Nanobody mutations at the surface of a stress-response A/B barrel protein

The target is a stress-response A/B barrel domain-containing protein from Actinomycetes, and the sequence used may represent one domain of it.

Target sequence: MFRHVVMFTWTEAATEDQKTEVATRLRELPAVIGELRDYVVGADAGINEGNYDFAVVADFDSPEDYLVYRDHPTHRAVIAEFIAPIVASRAAVQYAF

Starting nanobody (VHH) sequence: EVQLVESGGGVVQPGGSLRLSCAASGFSISNEWMSWVRQAPGKGPEWVSSISPKGDETYYADSVKGRFTISRDNSKNTLYLQMNSLRPEDTALYYCAREFEGFLSPGFKSSQGTLVTVSS

A model of the two together, with the target as the first chain:
């Protein structure tokens, strides 16, 4: 199994509707990207200061399947339309398990 | 060492044009999604445009659609941004990056970027 983890912070100008739209559109991806074995997204709970704002955890059978997801037109459209306009920072890690 | 060096900025009147370049070294851009990001004085970063590895898919922020054109020349390992019909609100320091990597990461040391000033 191969896991891709990414976290975002949002810009100060990002609205709650824009943030909610990101989660909604990402949750639609498993229906059209068969390589996603497990896909969980969510906003930070707000318990500790200094956390990132949002996380994506995506599981694949292999790194090759991750590349299909990375370059998938539906995923790229979600990134460009909903994520890129409001993202301030990004951090990521990937590992086999 | 991985480096991205931006150039082509300057001072221009509203309605003017500029073409920015981003020369990459230490890695090949040919397999990478590449982006332009800008940062106005005292503001956070704002994504401007992204382009697919082959150059056949392009995306733009609503604020620049129809005015800016992203392109790449993989044989020269170089990314471009053609900026037309410039407005005062386009004034910013412009950077290129691999997708959102590096520029947006904590602790990343950016290049200098290239400054675009749009004023009368």
């Amino acid at each position: 199994m191969f896991r891709h983890v990414v976290m975002f912070t949002w810009t100060e100008a990002a609205t709650e509707d824009q943030k909610t739209e990101v989660a909604t559109r990402l949750r639609e991806l498993p229906a059209v990207i068969g390589e996603l074995r497990d896909y969980v997204v969510g906003a930070d709970a707000g318990i500790n200061e200094g956390n990132y704002d949002f996380a994506v955890v995506a599981d694949f059978d292999s790194p090759e399947d991750y590349l299909v997801y990375r370059d998938h037109p539906t995923h790229r459209a979600v990134i460009a339309e909903f994520i890129a306009p409001i993202v301030a920072s990004r951090a990521a890690v990937q590992y086999a398990f | 060492e991985v480096q991205l060096v931006e150039s082509g900025g300057g001072v221009v009147q509203p309605g003017g044009s500029l073409r920015l370049s981003c020369a990459a070294s230490g890695f090949s851009i040919s397999n990478e999604w590449m982006s332009w990001v800008r940062q106005a004085p005292g503001k956070g970063p704002e994504w401007v445009s992204s382009i697919s590895p082959k150059g056949d898919e392009t995306y733009y922020a609503d604020s620049v659609k129809g005015r800016f054109t992203i392109s790449r020349d993989n044989s020269k390992n170089t990314l471009y941004l053609q900026m037309n019909s410039l407005r005062p609100e386009d004034t910013a320091l412009y950077y290129c990056a691999r997708e959102f990597e590096g520029f947006l990461s904590p602790g990343f040391k950016s290049s200098q970027g290239t400054l675009v000033t749009v004023s009368s």

The site on the target spans helical residues between R70 and I83, the loop residues A84, P85 and V87, and the strand residues F8, A88, S89 and R90. Numbering is sequential along each chain and follows no antibody scheme. All structures and outcomes here come from computed predictions of the interface, not from measurements. Each candidate is compared with the parent sequence, the best design up to that point.

The first candidate carries E101L and L104F, and the modelled interaction gets much stronger. Binder E101 has no steady partner, whereas L101 lies against target I79 and R90, plausibly a better match for their nonpolar carbons. Binder F104 keeps the leucine's contacts with target V87 and S89 and its backbone-to-backbone hydrogen bond with R90. Either mutation may contribute, and both enter the parent sequence.

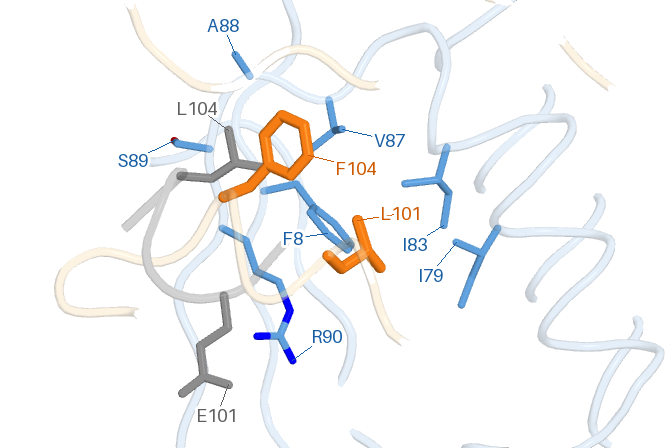
E101L and L104F are shown near target I79, V87, S89 and R90, with old side chains in gray, new ones in orange and target residues in blue. Here and below, any dashes link polar atoms that lie close in one sampled model; the text goes by what most predictions agree on, which may be fewer bonds.

Combining L101F with F104L is predicted to destabilize the complex greatly. Binder F101 adds contacts with target I83 and V87, and binder E99 gains a salt bridge to target R76. Binder L104 reaches target A88 but loses the backbone bond to R90, which may outweigh those additions. The parent sequence stays.

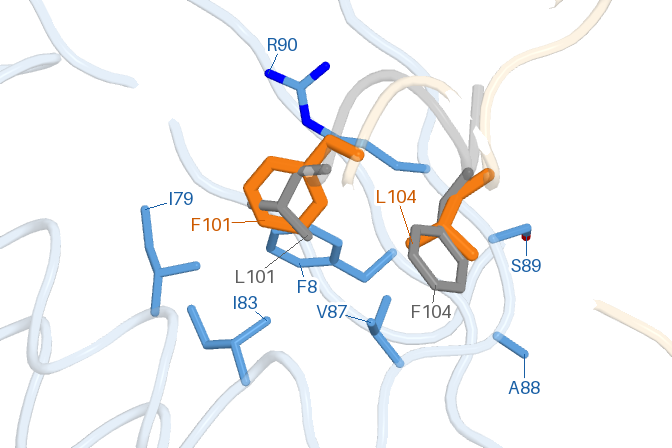
L101F and F104L are shown with target I79, I83, V87, A88 and R90.

S50Y with F100L is expected to hurt considerably and is not kept. Unlike the serine, binder Y50 hydrogen-bonds to target R76 and rests against R76 and A80, while binder position 100 still meets target I79. These contacts do not explain the loss.

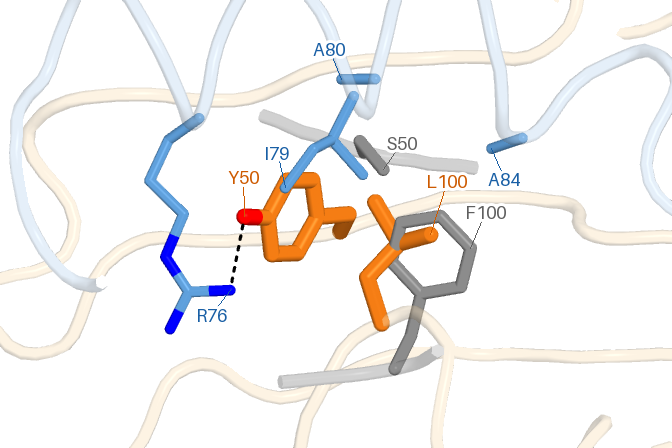
S50Y and F100L are shown with target R76, I79, A80 and A84.

With Y59L and L101W, the modelled interaction gets weaker. Binder L59 keeps target A80 and adds R76, and binder W101 spreads beyond target I79 and R90 to F8, I83 and V87. The salt bridge from binder E99 to target R76 also forms. The bulky indole may fit poorly despite its reach, or the tyrosine may be missed. Neither mutation is retained.

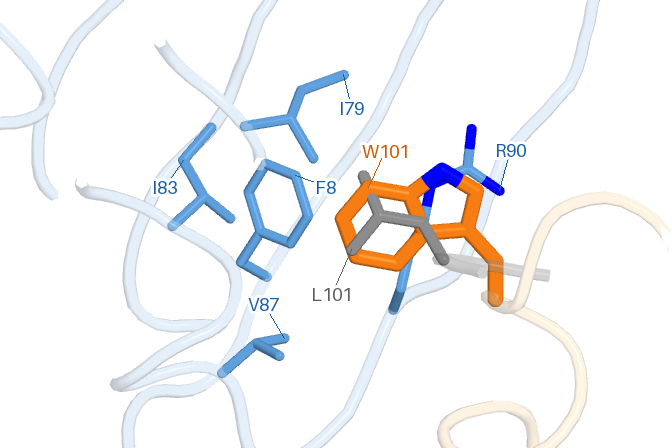
L101W is shown with target F8, I79, I83, V87 and R90.

The pair E99Q and F104V is predicted to destabilize the complex and is dropped. Binder position 99 has no steady contact in either form. Binder V104 preserves the contacts with target V87 and S89 and the backbone bond to R90, and adds A88. No partner is lost, although the smaller valine may bury less of the strand's surface.

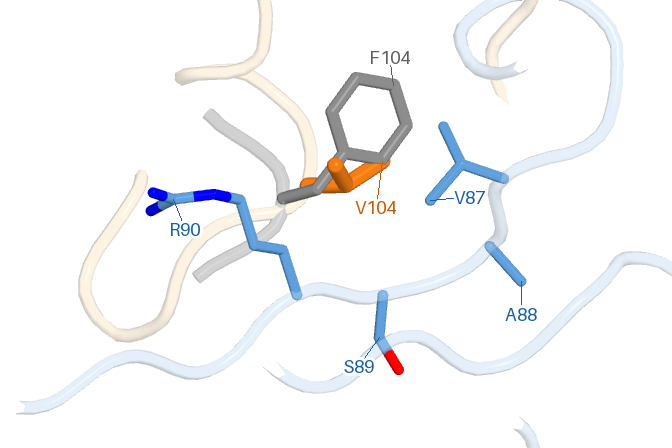
F104V is shown with target V87, A88, S89 and R90.

When W33Y accompanies F104L, the modelled interaction gets much weaker. In the parent sequence, which is retained, binder W33 leans on target R76 and binder F104 lies along target V87, S89 and R90. The candidate cannot be placed reliably on the target, so its contacts are unknown.

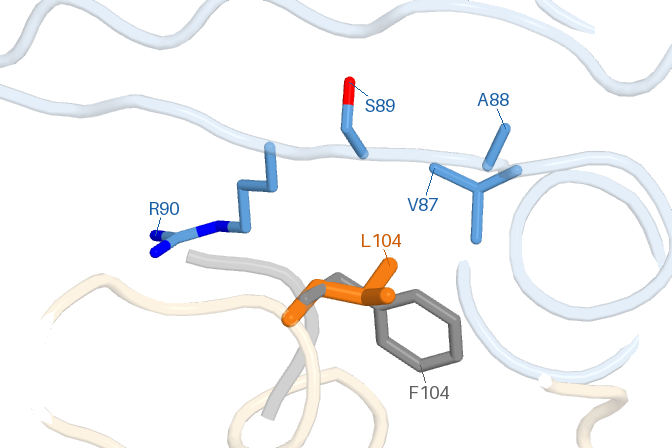
F104L is shown beside target V87, A88, S89 and R90.

A candidate with F104L and P106N is expected to hurt binding substantially. Binder L104 holds only target V87, giving up S89 and the backbone bond to R90, and binder N106 loses the proline's faint contact with target R90. Removing both an aromatic ring and a rigid proline may loosen this loop. The parent sequence is unchanged.

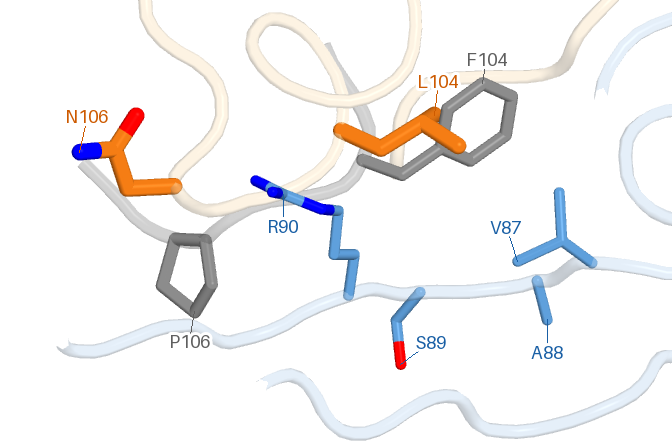
F104L and P106N are shown with target V87, A88, S89 and R90.

Together, E32D and G102L are predicted to stabilize the complex. Binder position 32 has no steady target contact before or after, and binder L102 only grazes target R90, where glycine had no partner. Nearby, binder F104 gains target A88. The benefit may be indirect, perhaps through restricting a loop that glycine left flexible. Both mutations are carried forward.

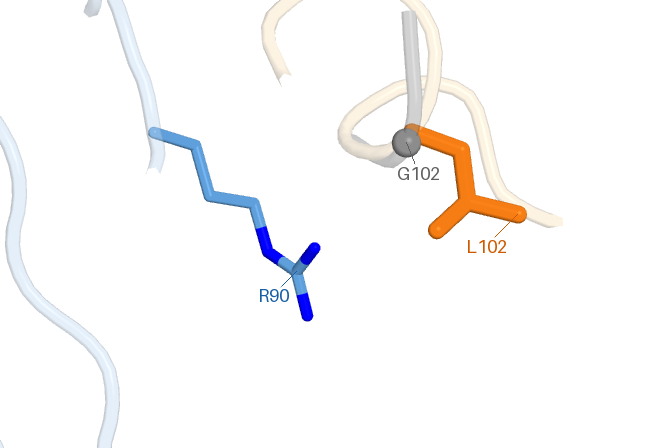
G102L is shown with target R90.

R98W and L102E make the modelled interaction weaker and are not adopted. Binder position 98 keeps its backbone hydrogen bond with target R76. Binder E102 loses the leucine's light touch on target R90 and forms no salt bridge in return, despite its complementary charge. These small differences leave the cause unclear.

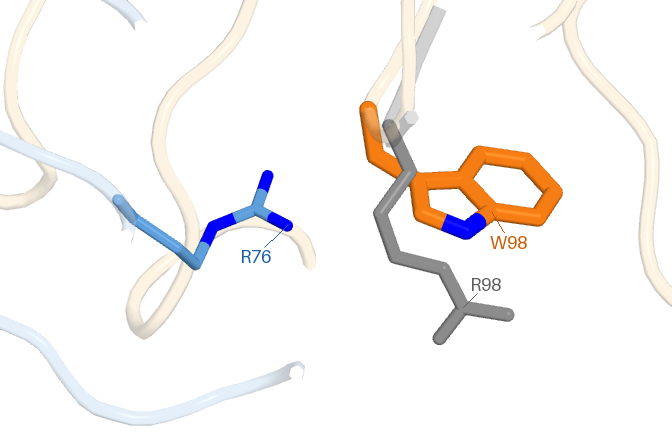
R98W is shown with target R76.

The combination of W33F and P106E is expected to help, and becomes the parent sequence. Binder F33 stays against target R76 and A77 but lacks the tryptophan's contact with A80 and its backbone hydrogen bond with R76. Binder Y59 also loses a hydrogen bond to target E81. Binder E106, like proline, only brushes target R90. Attraction between those opposite charges is possible, but the contacts do not account for the gain.

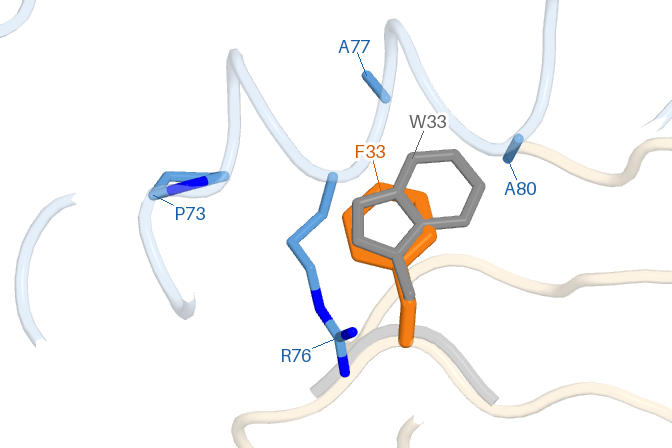
W33F is shown with target P73, R76, A77 and A80.

Introducing L101Y and L102D is predicted to destabilize the complex markedly. Binder Y101 keeps target F8 and I79 but trades V87 for I83 and R90, while binder D102 has no steady partner. Binder Y59 gains target A77, binder E99 moves its salt bridge from target R70 to R76, and binder S105 loses its hydrogen bond to target R90. This suggests an unfavorable shift of the loop, and the parent sequence stands.

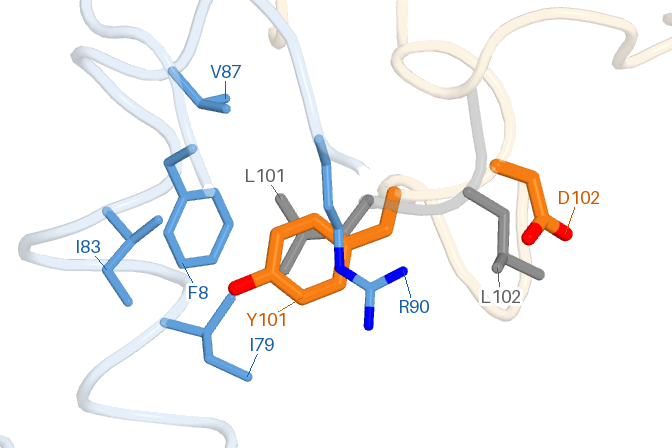
L101Y and L102D are shown with target F8, I79, I83, V87 and R90.

With L101R and E106R, the modelled interaction becomes far weaker, and both are discarded. No dependable bound arrangement emerges. In the parent sequence, binder L101 sits among target F8, I79 and V87, a nonpolar setting likely to resist a charge. Arginine at binder position 106 could also repel target R90.

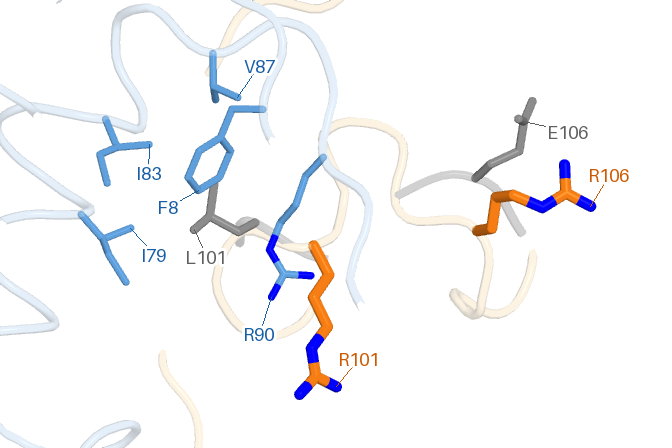
L101R and E106R are shown with target F8, I79, V87 and R90.

L101I plus F104V is expected to hurt severely, leaving the parent sequence in place. The candidate's position on the target is too uncertain to assign contacts. Both new side chains are hydrophobic but branch next to the backbone, so shape may matter for fitting against target F8, I79 and the stretch from V87 to R90.

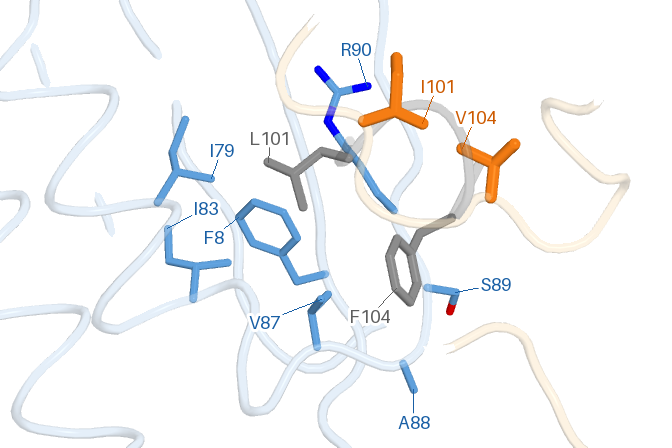
L101I and F104V are shown with target F8, I79, V87, S89 and R90.

The modelled interaction gets much weaker with F104L and E106Y, and neither is kept. Binder L104 touches target V87 and R90 but loses A88, S89 and the backbone bond, and binder Y106 finds no steady partner. Binder F100 shifts from target I79 to V87, which binder L101 no longer reaches. The loop appears to slip from its seat.

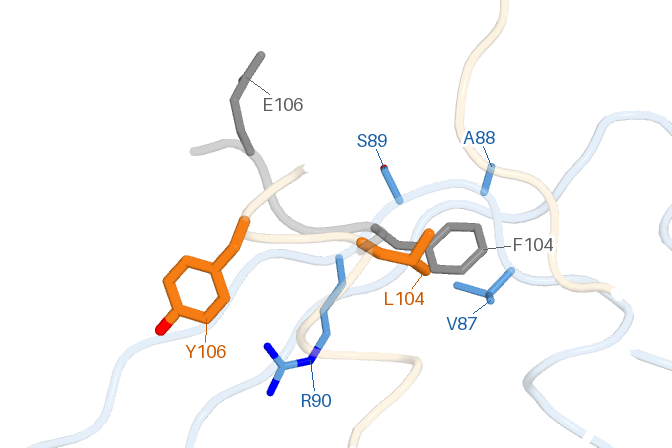
F104L and E106Y are shown with target V87, A88, S89 and R90.

R98A paired with L101D is predicted to destabilize the complex sharply and is set aside. The model gives no reliable placement. Aspartate would bring a charge to the nonpolar patch that binder L101 occupies, and alanine might alter the loop's base, where binder R98 has a backbone hydrogen bond with target R76.

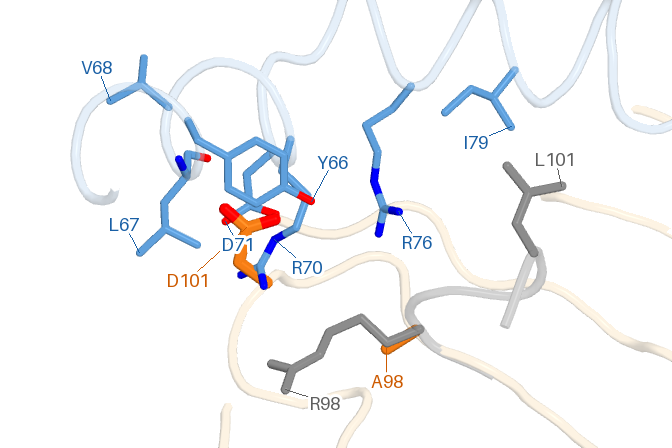
R98A and L101D are laid onto the parent sequence's pose, near target Y66, R70, D71, R76 and I79.

L101D together with F104L is expected to hurt greatly, so the parent sequence remains. Here too the binding geometry is unresolved. Burying a carboxylate against target F8, I79 and V87 would probably be costly, and losing the binder's ring beside target A88 and S89 may add to that cost.

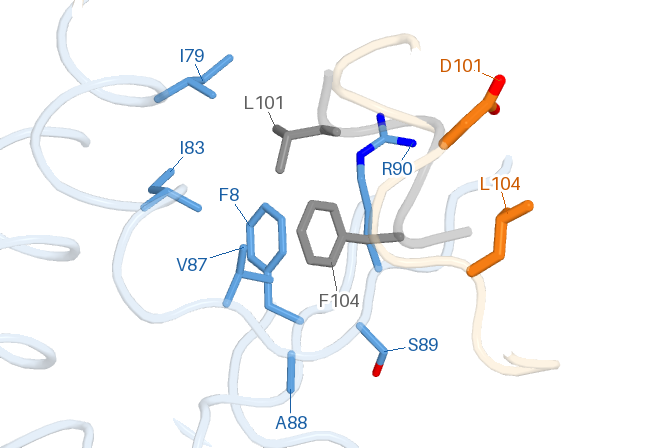
L101D and F104L are shown with target F8, I79, V87, A88, S89 and R90.

The best design overall carries E32D, W33F, E101L, G102L, L104F and P106E. Its modelled interaction is much stronger than that of the starting nanobody, and its interface is predicted with confidence.

Final sequence: EVQLVESGGGVVQPGGSLRLSCAASGFSISNDFMSWVRQAPGKGPEWVSSISPKGDETYYADSVKGRFTISRDNSKNTLYLQMNSLRPEDTALYYCAREFLLFFSEGFKSSQGTLVTVSS

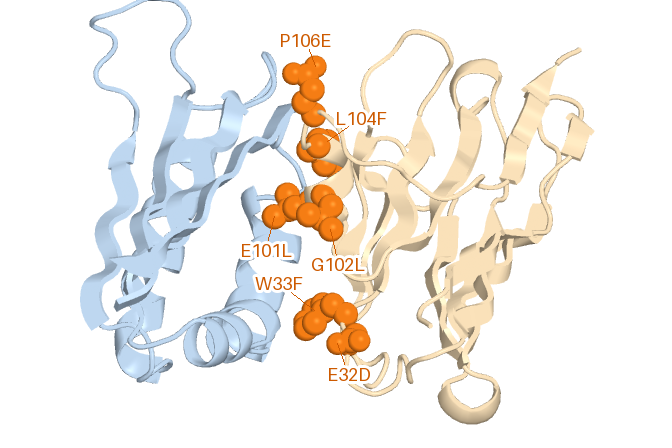
The whole final complex is shown with the target in pale blue, the binder in pale orange and side chains that differ from the start as orange spheres.

For this target, the predictions favor a binder loop that combines hydrophobic packing with backbone pairing. Binder F100 covers target I79 and A84, and binder L101 fits against target F8, I79 and V87. Binder F104 lies along target V87 to S89 and pairs its backbone with target R90, to which binder S105 also hydrogen-bonds. Aromatic residues flank this core: binder F33 on target R76 and A77, binder W47 on target A84 and P85, and binder Y59 on target A80 and E81. Binder R98 has a backbone hydrogen bond with target R76, and binder E99 forms a salt bridge with target R70, although it lies near the like-charged D71.

Because every mutation comes in a pair, preferences at single positions are inferences. The predictions favor leucine at binder position 101 and phenylalanine at 104, with D32, F33, L102 and E106 as compatible companions. They disfavor candidates with charged, aromatic or beta-branched residues at 101, leucine or valine at 104, or acidic residues at 102. Extra contacts alone, including a salt bridge to target R76, are a poor guide. What the predictions appear to favor is a well-shaped nonpolar fit that preserves the backbone pairing with target R90.